The target is a thioredoxin-like protein from Mucorales: MSHPLIVFSKTYCPYSKKAKAILDSFDYSSPYHIVEVDLRDDGDKVKQALGEISGRYTFPNVFVQGTSIGGASEIESMHQQDQLTALLRSEGIIT

The starting binder is a nanobody (VHH), numbered sequentially along its chain: QVQLVESGGGLVQPGRSLRLSCAASGYTISGKIVAWYRQAPGKQRELVASIFLRGGTYYADSVKGRFTISRDNGKNTVYLQMNSLKPEDTAVYYCNVAVSDYWGQGTQVTVSS

In silico complex, binder last:
Amino acid sequence: MSHPLIVFSKTYCPYSKKAKAILDSFDYSSPYHIVEVDLRDDGDKVKQALGEISGRYTFPNVFVQGTSIGGASEIESMHQQDQLTALLRSEGIIT
Amino acid sequence: QVQLVESGGGLVQPGRSLRLSCAASGYTISGKIVAWYRQAPGKQRELVASIFLRGGTYYADSVKGRFTISRDNGKNTVYLQMNSLKPEDTAVYYCNVAVSDYWGQGTQVTVSS
């Protein structure tokens, strides 16, 4: 089972909230997946693994089809340039 | 260790074409988001085109219908075919791999009569 769009997030983080608010503006056929790292017992291990996979140790960290596409500033920039909509459609995540 | 090298820029007359290449070494670009940006003197760097994980593409309005981004995984290279060039396309063109934030050094494109 794979999740084509995953947001690694901290519940209290304003940047994580901003990224999720942007992503929530789309109509999904299936809800995207959120991992609240601050609510996990293994959160430090998850952070370390994400850093090794993506080069990013901060949150949010947004993954599309297993590849990190960045955090809040990258998501906001892609959205303002209409690139986020195009990406999500091209990967079949939205219609 | 990771290197992105842009090439194919030059001086051309309006209406002509150029093909830019972004060759990667030390990093596999298959399945990655790769983008072309450009920056004219005194202006902010702007996104021109992207190729996504499974081959979908994005183009800025200013280049739609004239520019085409493509990827050759066998050569580990991304291309930007630029047709019907205009003076407004004059800029340094950079390729970028979004997630890892790798950038090339850029290639100059000058469109002038």

All structures and effects described here are model predictions, and none has been checked by experiment.

The first change is F52->L in the binder's CDR2, where the phenylalanine ring lies against the target's helical residues Q83, A86 and L87. This design is predicted to bind more weakly. The model gives it no reliable placement on the target, so its contacts are unknown. Leucine may lose the fit of the flat ring while offering no new kind of interaction in return.

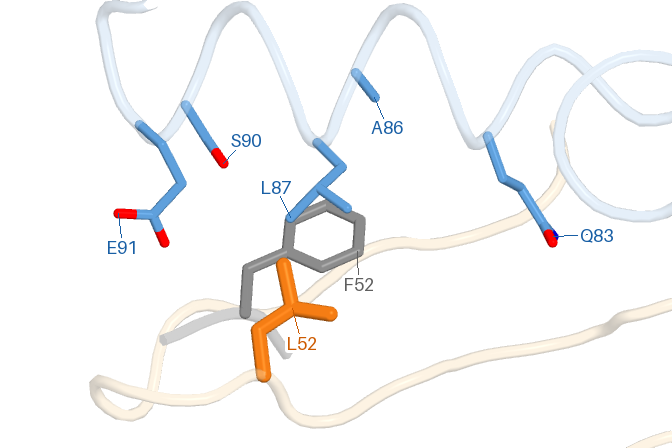
F52->L is shown near target Q83, A86, L87, S90 and E91, with the old side chain in gray, the new one in orange and the target's residues in blue. Only one of the repeated predictions is pictured each time, with dashes for its possible hydrogen bonds; some don't hold up in repeat predictions, and the text doesn't count them.

F52->I replaces the same ring, which rests on target Q83, A86 and L87, with a side chain that branches close to the backbone. The change is predicted to be harmful, and the starting design stays in place. The binding mode is again uncertain. Hydrophobic character alone is apparently not enough at this position.

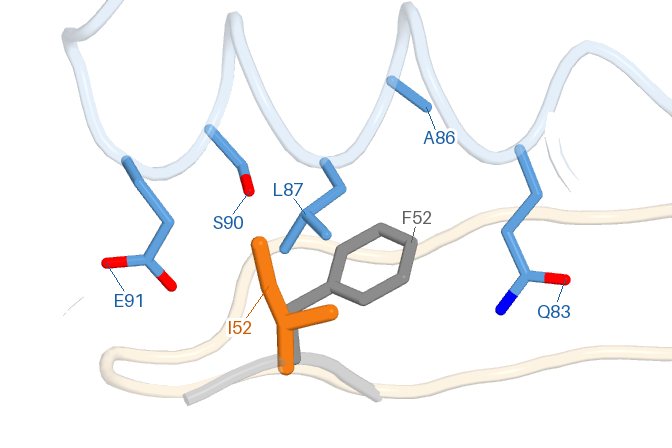
F52->I is overlaid on the earlier pose, beside target Q83, A86, L87, S90 and E91.

Next door in CDR2, L53->F alters a leucine that contacts target V64, Q65, T67 and E91 and forms a backbone hydrogen bond to E91. The change is predicted to strengthen binding, and this becomes the best design so far. F53 keeps V64, T67 and E91 and reaches L87, though the Q65 contact and the hydrogen bond disappear. Binder R54 also loses its backbone hydrogen bond and packing with E91, and binder I33 leaves target I69. The broader ring probably covers the largely nonpolar patch between strand and helix well enough to outweigh these losses.

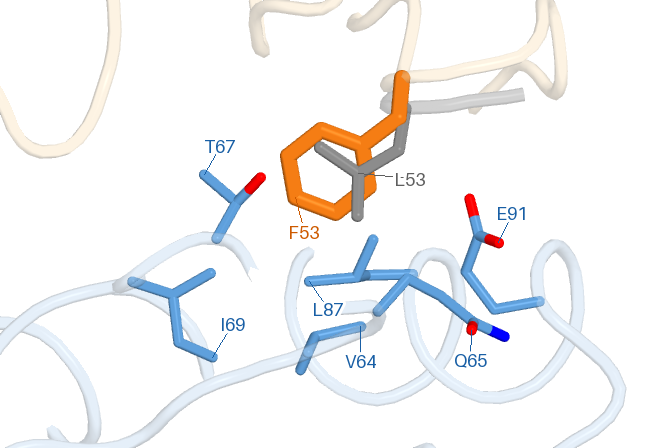
L53->F is shown with target V64, Q65, T67, I69, L87 and E91.

With F53 in place, R54->L removes a CDR2 arginine that forms a salt bridge with target E91. Binding is predicted to be much weaker. No dependable pose emerges, but a likely cause is that leucine leaves the glutamate without its positive partner.

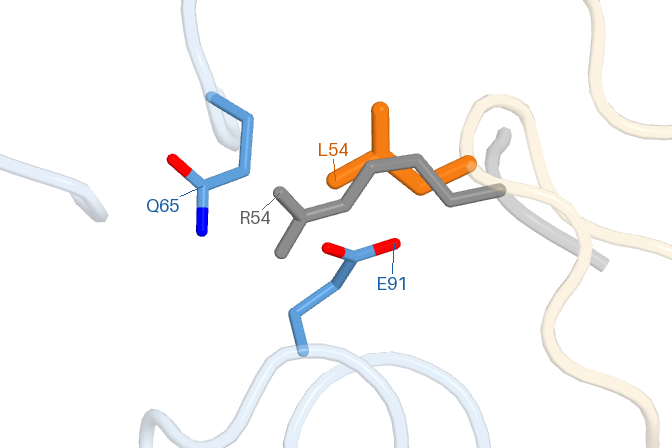
R54->L appears alongside target Q65 and E91.

S50->K lengthens a CDR2 serine that sits against target Q83 and hydrogen-bonds to it. This change is predicted to be very harmful, and the model cannot settle on a complex. A long, charged lysine may simply not fit the space that serine occupies.

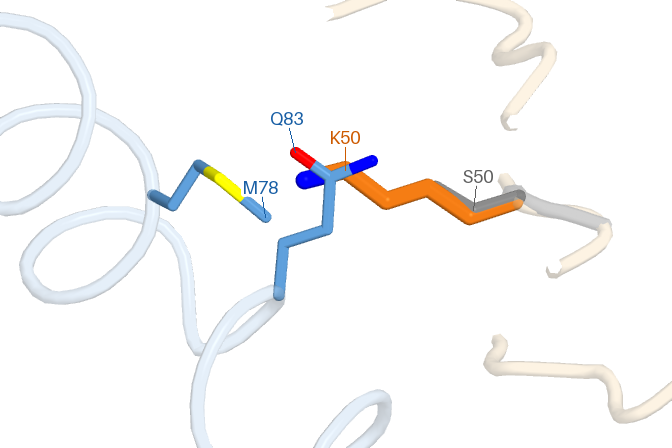
S50->K is superimposed on the earlier pose, with target M78 and Q83.

F52->D puts a small acidic side chain in place of the ring that contacts target Q83, A86 and L87. The design is predicted to bind more tightly and takes over as the best design so far. D52 hydrogen-bonds to target S90 and touches L87 and E91, and the nanobody shifts on the target. Its framework residue Y37 gains hydrogen bonds to Q83 and the backbone of Q81, while I33 in CDR1 meets L87. In exchange, binder S50 loses its hydrogen bond to Q83, and binder L47 moves off Q81 and Q83.

The new hydrogen bonds and altered seating plausibly outweigh the cost of placing a negative charge near E91. Leucine and isoleucine could not have made the side-chain bond to S90, which may be why they fare differently.

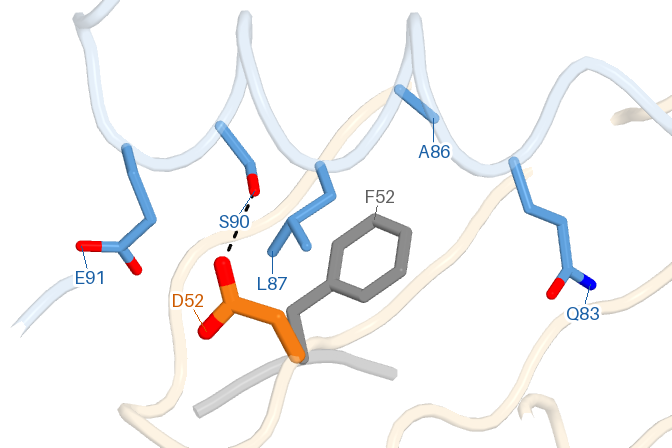
F52->D is shown among target Q83, A86, L87, S90 and E91.

In the design that now carries D52 and F53, F53->I replaces the ring lying across target V64, T67 and L87. The change is predicted to weaken binding greatly, and it leaves the pose unresolved. Together with the earlier comparison to leucine, this suggests that the patch suits a broad aromatic face better than a branched aliphatic group.

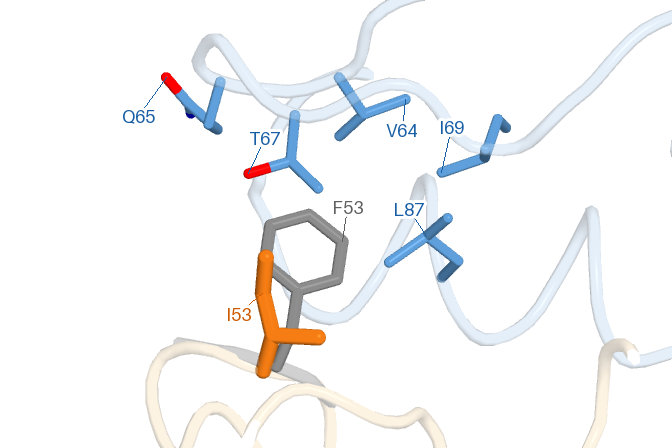
F53->I is laid over the earlier pose, near target V64, Q65, T67, I69 and L87.

R54->Y changes the binder's arginine, which in the shifted pose lies along target Q65 and E91 and still forms the salt bridge. The resulting design is predicted to bind far more weakly. Its position on the target is uncertain. Tyrosine offers bulk and a hydroxyl but no positive charge, which may matter all the more with binder D52 close to E91.

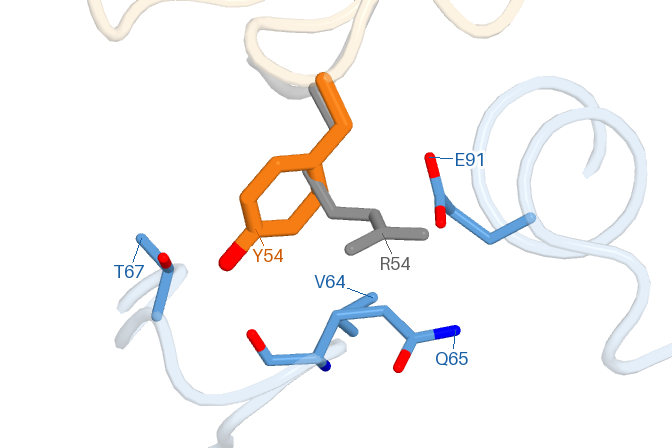
R54->Y is overlaid on the earlier pose, with target V64, Q65, T67 and E91.

In CDR3, A98->G removes the methyl group of an alanine that only grazes target Q83. This is predicted to be very harmful, with no trustworthy pose to inspect. So slight a contact does not explain the result. Glycine may make the loop too flexible to hold its shape.

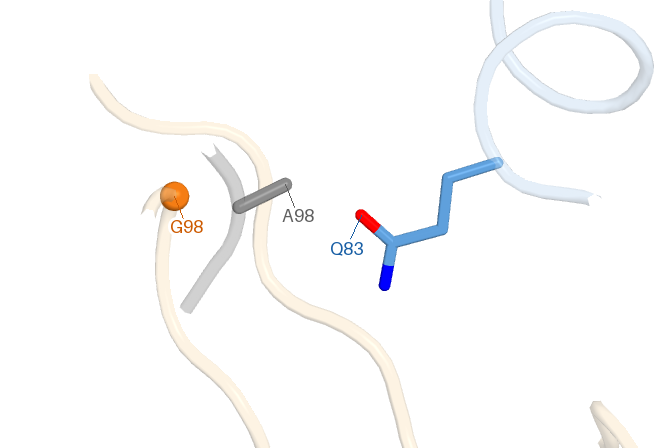
A98->G is placed on the earlier pose, next to target Q83.

R54->P puts proline at the CDR2 position that contacts target Q65 and pairs with E91. The change is predicted to weaken binding sharply, and the model finds no convincing arrangement. Proline could distort the loop, but the simplest reading is the one that also covers leucine and tyrosine: none of them can form the salt bridge.

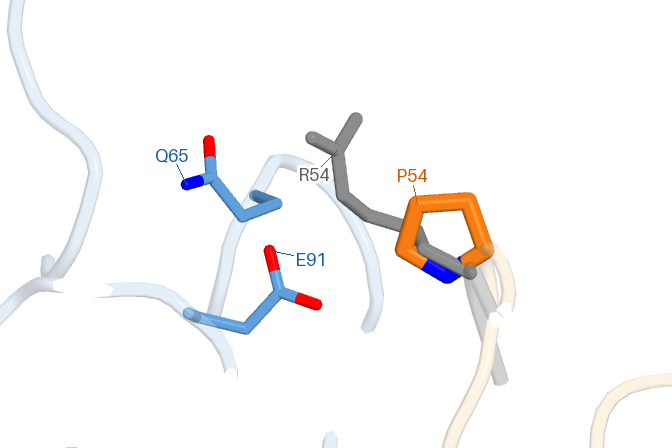
R54->P is superimposed on the earlier pose, beside target Q65 and E91.

S50->N enlarges the binder's serine, which since the shift has only a marginal contact with target A86. This design is predicted to bind much more weakly and cannot be placed with confidence. The old contact says little about why. As with lysine, the extra size may crowd the interface or the neighboring binder residues.

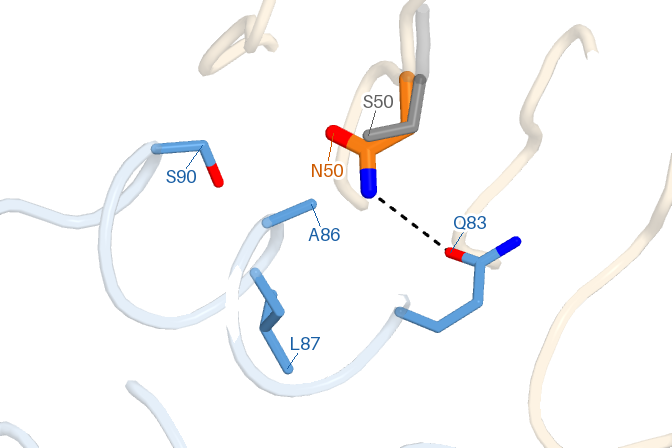
S50->N is shown with target Q83, A86, L87 and S90.

D52->Y restores an aromatic ring where the binder's aspartate hydrogen-bonds to target S90 and touches L87 and the like-charged E91. The predicted effect is very harmful, and the binding mode becomes unclear. Although tyrosine removes the charge repulsion, it is probably too long to reproduce the bond to S90 or to fit the shifted pose.

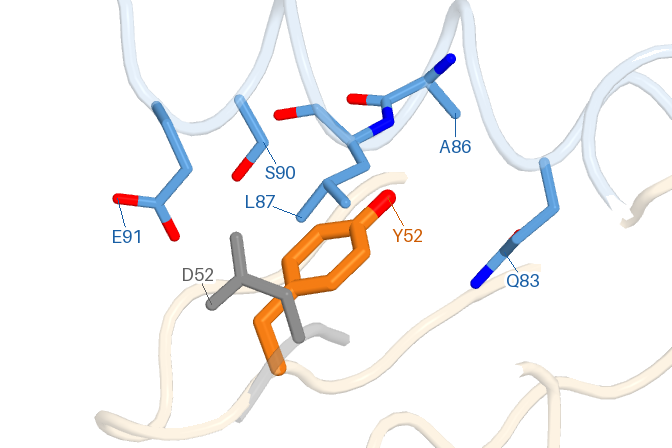
D52->Y appears with target Q83, A86, L87, S90 and E91.

G56->D adds a side chain to a CDR2 glycine that just brushes target S90 and E91. The change is predicted to weaken binding substantially. Without a reliable pose the cause is open. Another negative charge near E91 and binder D52 may be too costly, or the loop may need a backbone shape that glycine adopts more easily.

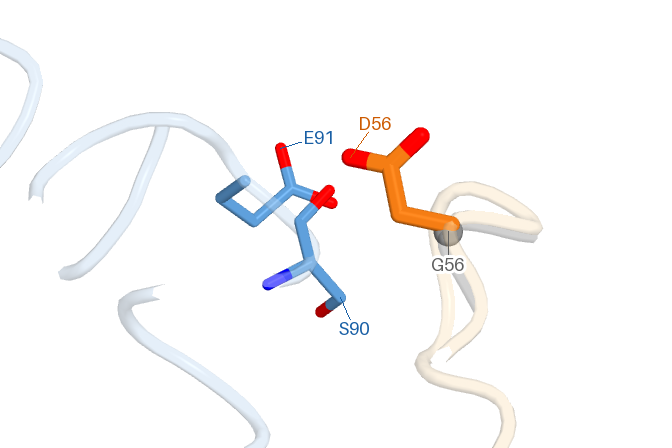
G56->D is laid over the earlier pose, near target S90 and E91.

D101->N swaps an acid for an amide at a CDR3 position that hydrogen-bonds to target Q81. The change is predicted to be helpful and is carried into the best design so far. N101 keeps the hydrogen bond to Q81, so the contacts alone do not account for the gain. A neutral side chain may pay less to shed its water, or may sit more easily near a surface that includes the acidic E74 and D82.

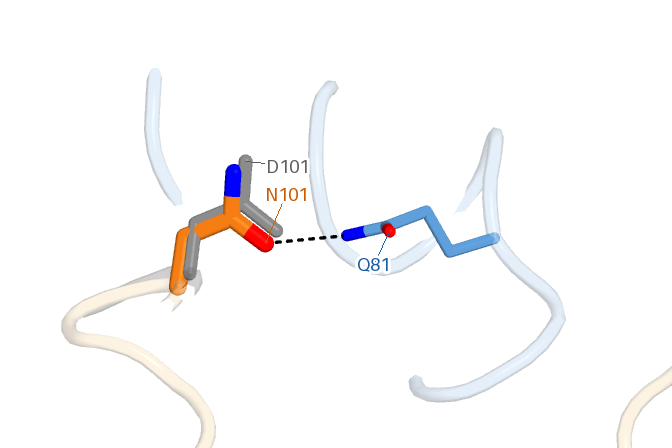
D101->N is shown beside target Q81.

With N101 added, V99->Y replaces a CDR3 valine that rests against target E74. This design is predicted to bind far more weakly, and no clear pose is found. The large ring may not fit between the loop and the target's helix.

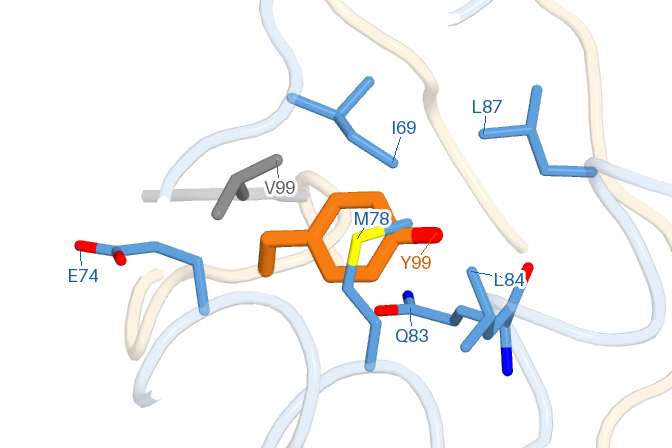
V99->Y is overlaid on the earlier pose, among target I69, E74, M78, Q83, L84 and L87.

V99->P exchanges the same valine, in contact with target E74, for proline. The change is predicted to strengthen binding, making this the best design so far. P99 retains E74 and also reaches target I69, while its neighbor A98 gains a contact with target M78. Proline is compact, unlike tyrosine, and its restricted backbone may hold CDR3 against these nonpolar residues.

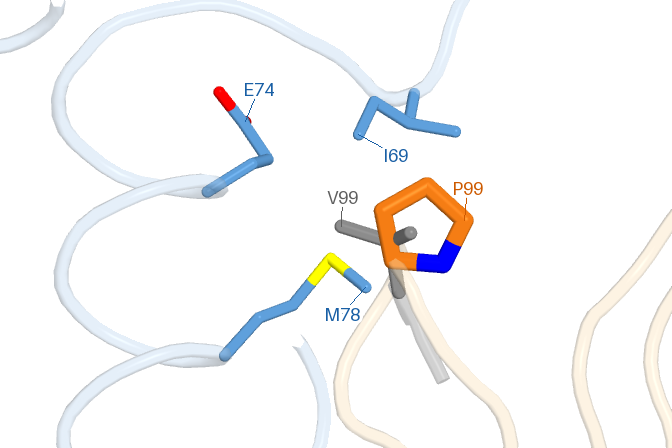
V99->P is shown with target I69, E74 and M78.

N96->I places a hydrophobic side chain at the base of CDR3, where asparagine makes only faint contact with target Q81. Binding is predicted to be much weaker, so N96 is kept. I96 sits at the edge of contact with target Q83. Binder A98 trades M78 for Q83 and P99 loses I69, although F53 picks up L87. The change seems to displace CDR3 and undo the packing that came with proline.

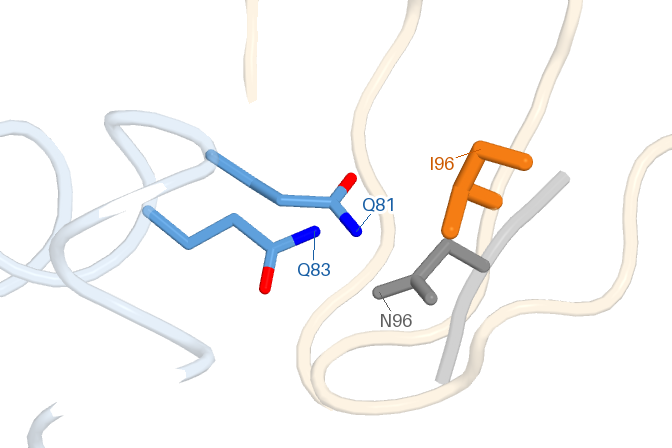
N96->I appears next to target Q81 and Q83.

The best design overall combines F52->D, L53->F, V99->P and D101->N. It has a confidently modelled interface and is predicted to bind much more tightly than the starting nanobody.

Its sequence is: QVQLVESGGGLVQPGRSLRLSCAASGYTISGKIVAWYRQAPGKQRELVASIDFRGGTYYADSVKGRFTISRDNGKNTVYLQMNSLKPEDTAVYYCNVAPSNYWGQGTQVTVSS

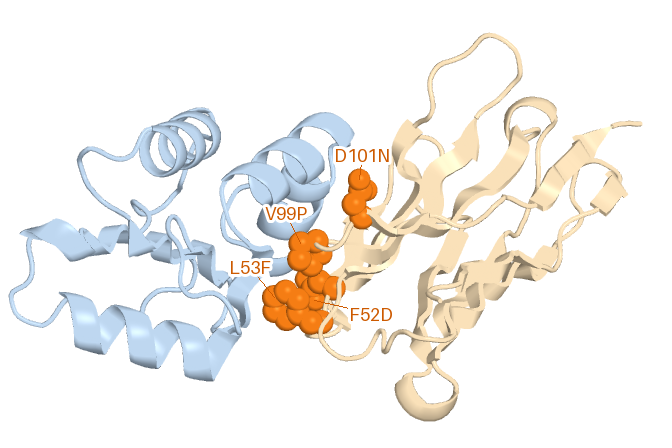
The final complex is shown with the target in pale blue, the binder in pale orange and the side chains that differ from the start as orange spheres.

Against this target, the predictions favor a CDR2 that combines an aromatic ring with well-placed polar groups. Binder position 53 does best with phenylalanine over target V64 and T67. Position 54 favors arginine, paired with target E91 and lying along Q65. Position 52 favors a short aspartate that hydrogen-bonds to target S90, even with E91 nearby.

In CDR3, the preference is for compact side chains: A98 against target M78, P99 against I69 and E74, and a neutral N101 bonded to Q81. The rest of the modelled interface comes from binder Y37 hydrogen-bonding to Q81 and Q83, I33 against Q83 and L87, L47 against D82, and Y58 against A86. These supporting positions are never varied, so their best side chains are unknown.

The predictions argue against removing the positive charge at binder position 54, using branched aliphatic residues at 52 or 53, putting tyrosine at 52 or 99, and enlarging S50. They also favor leaving G56, N96 and A98 as they are, since the substitutions tried there are predicted to be very harmful even though each starts from only a light contact with the target.